# Fitting a minibinder to an arginine-rich site on an acyltransferase

An arginine reaches out from a helix of the target, and side chains from the binder gather around it. Its tip is positively charged and its stem is hydrocarbon, so it can both pair with acids and rest against nonpolar groups. The target is an RTX toxin-activating lysine-acyltransferase from Pseudomonadota, and its partner is a 65-residue minibinder.

Target sequence: MVKQDVYASAGFALELLARSRYHKQYPLNTYFHTEIFPALRRGQSRVYLTEQGVPTAMVTWAWLSEEVQQEVHSTGRALRAAEWTCGDRLFFNDWITPYGNIREVLHDMLHVVFPDTAEATSLRRNQDGSVRRINRWTGINVRRAEQSGAGRSAKGAAA

Starting binder: MELSLDEMQDLFAELIFNGDDEILDLMESSLGGLSYDEIDFPDSPEERERARDVLSDFFGRYFFR

Co-folded model of the target and the binder:
């Protein structure tokens, strides 16, 4: 995916959020300010389009410090504006996939965009905003190296 | 009804993010030591067959829960 113009990406995000049952619970203006624009301004997002230019999915990410990661993982709180690029720990902040294509997006993130990441995380939240589960993923190049050099590991099952 | 491996993997990925607690608990108990990555993105014929076995078992239980 080539880098998108910020305003074009904001328009795509608007279309996707309008169709998302999950995201309709959030006020649009607040959600854009807090969860979308920080990622867009930093180029830390990817939009997926049909051949006709219609958006089908969007993902956003942040690079967290160890301290911020620990706090976000334990409390589920939203990122502050300065925290979107405050370290080297990959965190997928939002998956906007109203058409059921999240597997394709996740594949792209782990095989194409971040194939060398040792660990990426995202949150599954309860309705009250607290953390229900931390999802953990590994880039394909690291996974292949672990399988060929060290033998199979059950480390993913610890989640 | 029979789902293809791709269809099972697509549904499994959706459930990781959107499944309720009962479904997530069933998923965790059905993994057989495999990670979500190994289920959705097998990288060898052997991993593909293990993923198929796990998903077939999981969706068999899911439809009868």
């Amino acid at each position: 995916m080539v880098k998108q113009d910020v305003y074009a990406s904001a328009g795509f995000a608007l279309e996707l959020l309008a169709r998302s049952r999950y995201h309709k619970q959030y006020p649009l203006n607040t959600y854009f300010h807090t969860e979308i624009f920080p990622a867009l301004r930093r180029g830390q997002s990817r939009v997926y389009l049909t051949e006709q230019g219609v958006p089908t999915a969007m993902v956003t990410w942040a690079w967290l410090s160890e301290e911020v990661q620990q706090e976000v993982h334990s409390t589920g709180r939203a990122l502050r504006a300065a925290e979107w690029t405050c370290g080297d720990r990959l965190f997928f902040n939002d998956w906007i996939t109203p058409y059921g294509n999240i597997r394709e997006v996740l594949h792209d993130m782990l095989h194409v965009v971040f194939p060398d990441t040792a660990e990426a995380t995202s949150l599954r939240r309860n309705q009250d905003g607290s953390v229900r589960r931390i999802n953990r993923w590994t880039g394909i190049n690291v996974r292949r190296a672990e399988q060929s050099g060290a033998g199979r590991s059950a480390k993913g099952a610890a989640a | 009804m029979e789902l293809s491996l791709d269809e099972m993997q697509d549904l499994f990925a959706e459930l990781i993010f959107n499944g309720d607690d009962e479904i997530l608990d069933l998923m965790e108990s059905s993994l057989g030591g495999l990670s979500y990555d190994e289920i959705d993105f097998p990288d060898s014929p052997e991993e593909r067959e293990r993923a198929r076995d796990v998903l077939s078992d999981f969706f068999g239980r899911y439809f009868f829960r």

That arginine is the target's Arg103, and it shares the site with more arginines, tryptophans and aliphatic side chains. All the structures and binding outcomes here are computed, not measured.

## D40L

Is D40L, in the binder's third helix, expected to increase affinity for the target?

Result: Yes, a large increase over the starting design is expected. Leu40 keeps the backbone hydrogen bond that Asp40 makes to the target's Arg103 and adds packing against target Trp137. Leucine plausibly suits that ring better than a carboxylate does, though new contacts from binder Leu24 and Glu28 to target arginines may also contribute. The edit is carried forward.

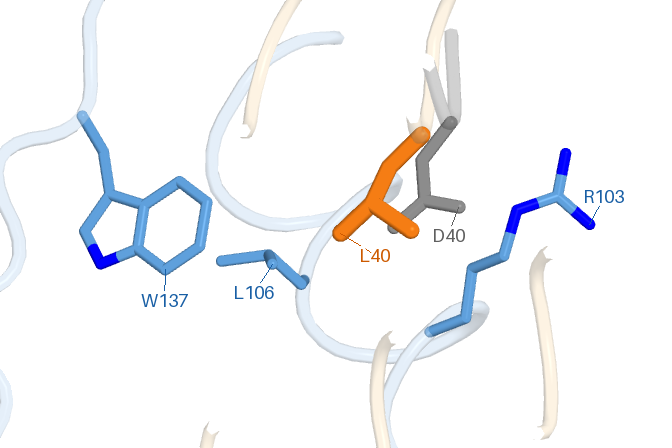
D40L, with the old side chain in gray, the new one in orange, and target Arg103, Leu106 and Trp137 in blue. In every panel, a dashed line is a polar contact in that particular model; only those that persist from model to model count as bonds in the text.

## D37Q

With D37Q added in the same helix, would the modelled binder hold the target more firmly?

Result: Yes, more firmly, by prediction. Like Asp37, Gln37 lies against the target's Trp137 and hydrogen-bonds to its Thr138 backbone, but it exchanges packing on target Arg143 for Leu110. The longer, neutral side chain may suit this nonpolar patch. Some contacts lapse, including that of binder Leu40 with Trp137, yet this variant becomes the best design so far.

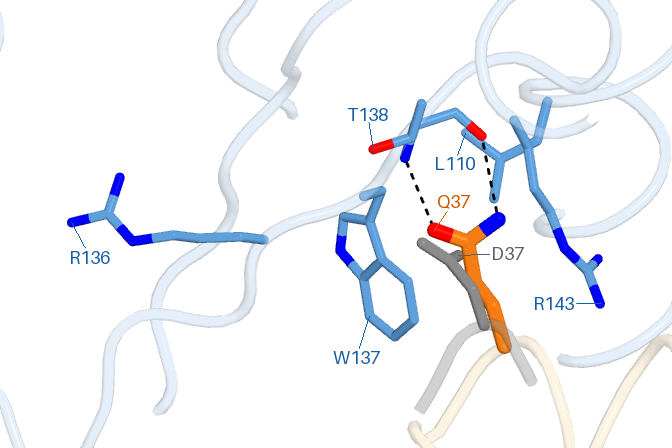
D37Q beside target Leu110, Trp137, Thr138 and Arg143.

## G19L

Does G19L, in the loop after the first helix, make this a weaker binder?

Result: Yes, predicted binding is weaker, so glycine stays. Both residues make a backbone hydrogen bond to the target's Arg124, leaving the loss unexplained by contacts. Perhaps the loop needs a shape that glycine adopts more easily.

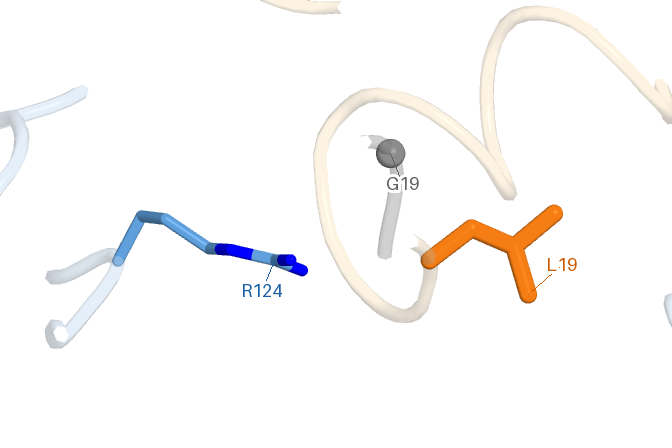
G19L beside target Arg124.

## E28D

Following E28D, in the second helix, how does the binder compare with the best design so far?

Result: It is predicted to bind comparably. Aspartate is a carbon shorter but still forms the salt bridge to the target's Arg133, so either length seems to serve. Glu28 remains.

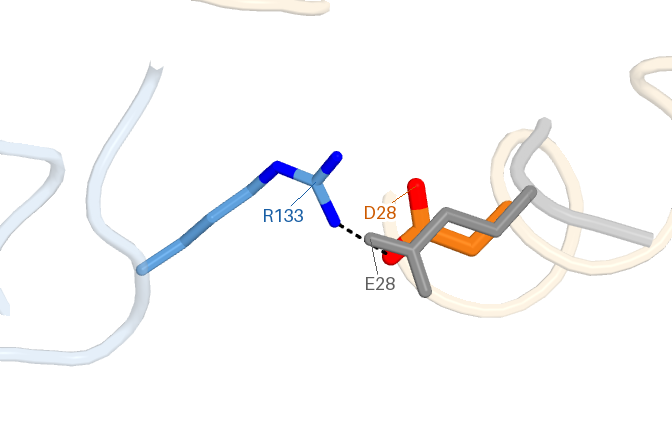
E28D with target Arg133.

## F17T

Should we expect F17T, in the first helix, to raise affinity?

Result: No, a decrease is expected. The binder's Phe17 nestles among target Trp95, Ile102, Leu106 and Trp137, whereas threonine reaches only Ile102. The small, polar replacement probably leaves this hydrophobic pocket underfilled, and the edit is dropped.

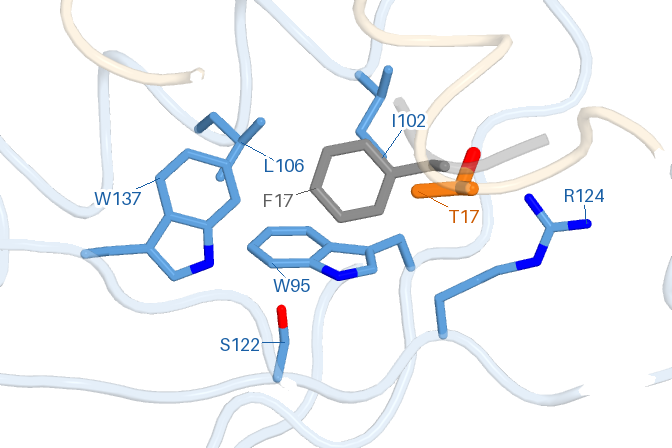
F17T among target Trp95, Ile102, Leu106 and Trp137.

## D10S

If the first helix carried D10S, would the binder grip more tightly?

Result: No, the predicted grip is about as tight as before. The binder's Asp10 forms a salt bridge with target Arg103, which serine only grazes. That bridge appears dispensable, but with nothing gained, Asp10 stays.

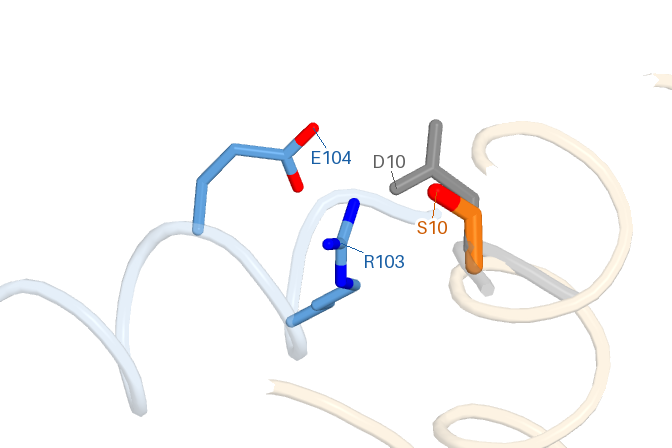
D10S near target Arg103 and Glu104.

## S35T

Does S35T, in the loop before the third helix, weaken binding?

Result: No, computed binding is essentially unchanged. Neither serine nor threonine keeps a lasting contact with the target, so the added methyl group presumably has nothing to engage. Ser35 is retained.

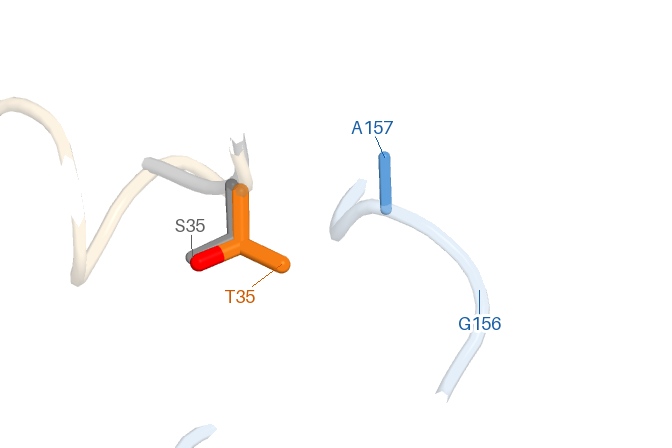
S35T with target Gly156 and Ala157.

## D25Q

After D25Q, in the second helix, where does the variant stand against the best design so far?

Result: Its predicted binding is similar. The binder's Asp25 pairs with target Arg132, while glutamine finds no stable partner. Water competes for charged groups, which may explain why losing the pair costs so little. The edit is set aside.

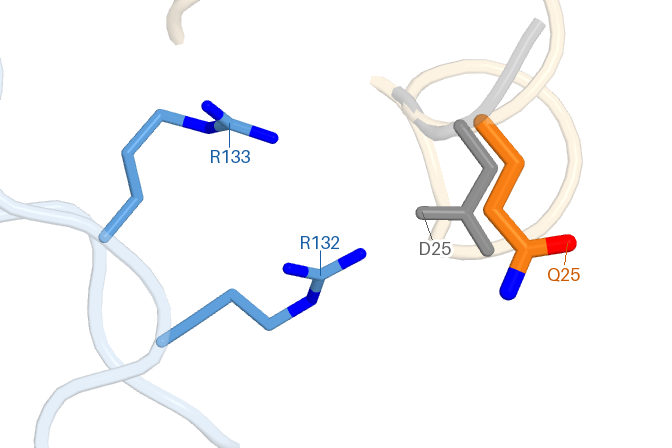
D25Q near target Arg132 and Arg133.

## D43L

Is D43L, in the loop after the third helix, predicted to improve affinity?

Result: No, no real change is predicted. The binder trades a salt bridge with target Arg144 for packing against Arg143 and Gln147. Other contacts also disappear, including the bridge from binder Glu47 to Arg143, so gains and losses may cancel. Asp43 stays.

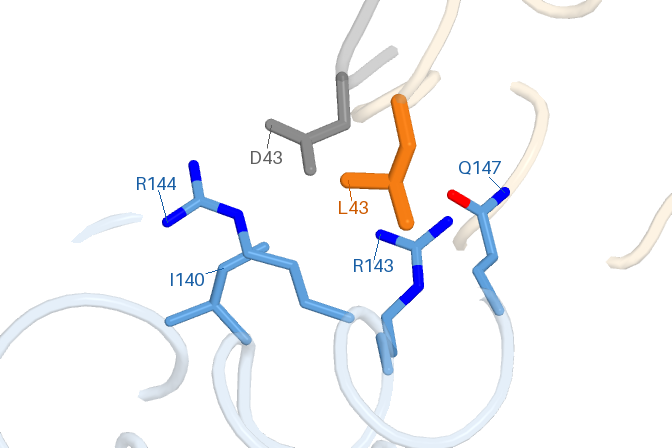
D43L beside target Ile140, Arg143, Arg144 and Gln147.

## D21Y

Given D21Y in its second helix, would the binder hold on more firmly?

Result: No, it is modelled to hold about as firmly as before. Tyrosine gives up the salt bridge to target Arg132, instead leaning on that residue and Asn126 and hydrogen-bonding to the target's Arg125 backbone. The exchange seems an even one, and Asp21 is kept.

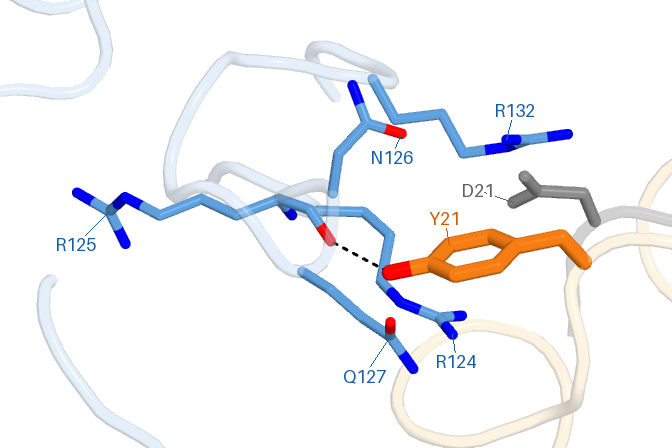
D21Y with target Arg125, Asn126 and Arg132.

## L24R

Does L24R, also in the second helix, make the binder weaker?

Result: Yes, weaker binding is predicted. The binder's Leu24 rests against target Arg124 and Arg132. Arginine keeps only the Arg132 packing and brings its positive charge close to target Arg132 and Arg133. Repulsion and lost packing are the likely causes, and leucine stays.

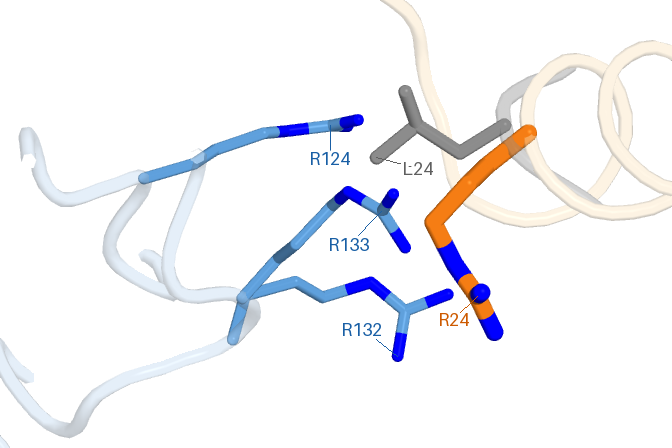
L24R among target Arg124, Arg132 and Arg133.

## F41Q

With F41Q, just past the third helix, how does binding compare with that of the best design so far?

Result: It is predicted to be worse. The binder's Phe41 spreads its ring across target Arg103, Leu106, His107 and His111. Glutamine preserves only the His111 contact and the backbone hydrogen bond to target Arg143, while binder Glu14 and Phe17 also lose packing. The ring may therefore help seat the wider interface, and it is retained.

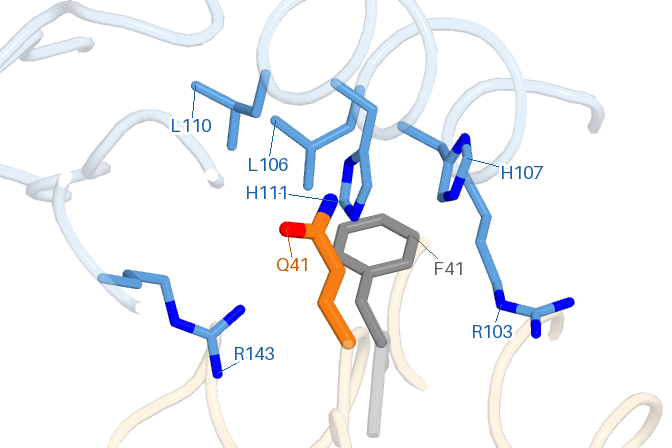
F41Q with target Arg103, Leu106, His107, His111 and Arg143.

## D6S

Is higher affinity expected from D6S, early in the first helix?

Result: No, affinity is expected to stay level. The salt bridge to target Arg103 dwindles to a glancing touch, while binder Asp21 and Tyr36 gain hydrogen bonds to target Arg132 and Arg133, respectively. These may compensate, or the bridge may matter little. Asp6 remains.

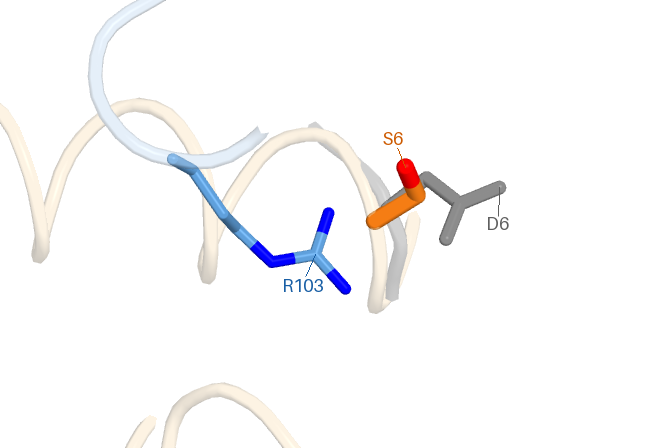
D6S near target Arg103.

## D25E

Were the second helix to carry D25E, would the hold be firmer?

Result: No, the computed hold is much the same. Glutamate keeps the charge but only brushes target Arg132, losing the salt bridge. As with D25Q, that pairing seems to contribute little, and the edit is not kept.

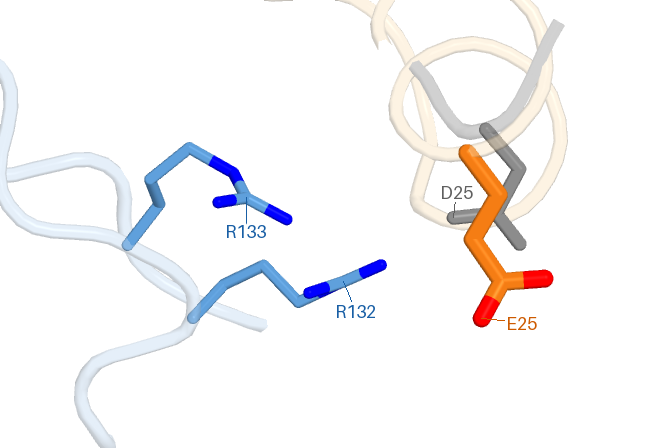
D25E near target Arg132 and Arg133.

## D10R

Does D10R, a charge reversal in the first helix, weaken the binder?

Result: No, predicted binding holds steady. Where Asp10 pairs with the target's Arg103, Arg10 pairs with the neighbouring Glu104. Either charge finds a partner, and since serine does about as well, neither appears necessary. Asp10 stays.

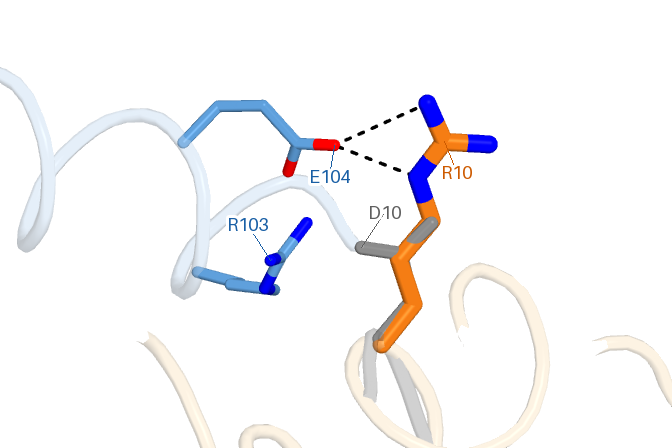
D10R beside target Arg103 and Glu104.

## E14Q

Following E14Q, in the first helix, how does the variant compare with the best design so far?

Result: Comparable binding is expected. The binder's Glu14 lies against target Gly100 and Ile102. Glutamine loses the Ile102 contact but stays against Gly100 and hydrogen-bonds to its backbone, apparently a balanced trade. Glu14 is kept.

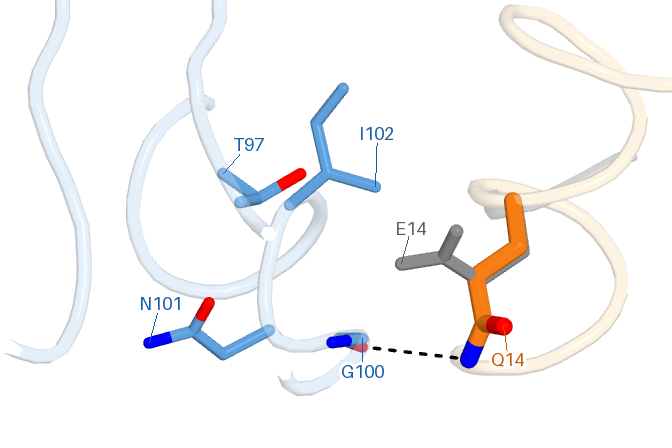
E14Q with target Thr97, Gly100, Asn101 and Ile102.

## What this target wants

The best design overall carries D40L and D37Q. It is predicted to bind far better than the start, and its interface is modelled with confidence.

Final binder: MELSLDEMQDLFAELIFNGDDEILDLMESSLGGLSYQEILFPDSPEERERARDVLSDFFGRYFFR

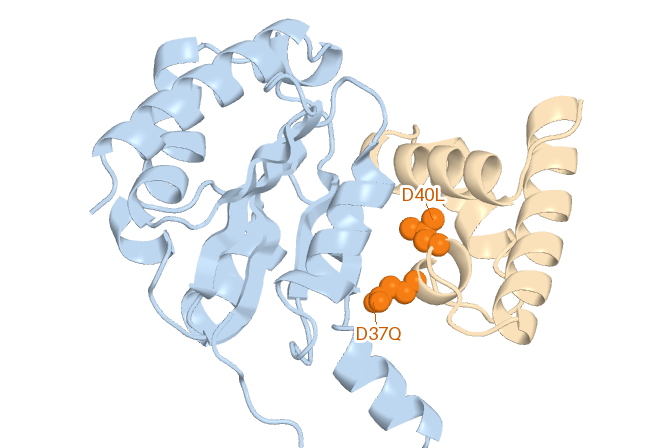
The final complex, with the target pale blue, the binder pale orange, and the D37Q and D40L side chains as orange spheres.

The predictions favor a binder that covers the nonpolar surface between the target's arginines. Large aromatic side chains at binder positions 17 and 41 appear to carry the interface, one in the pocket lined by target Trp95, Ile102, Leu106 and Trp137, the other along the target helix from Arg103 to His111. In the binder's third helix, they favor leucine at 40 and glutamine at 37 over aspartate, despite the site's positive charge. They also favor keeping leucine at 24, against the target's arginines, and glycine in the loop at 19.

The acids at binder positions 6, 10, 14, 21, 25, 28 and 43 each tolerate the replacements tried, although no variant removes several of them together. What the predictions advise against is replacing either aromatic anchor with a smaller polar residue, putting a bulky side chain at 19, or placing a positive charge at 24, beside the target's Arg132 and Arg133.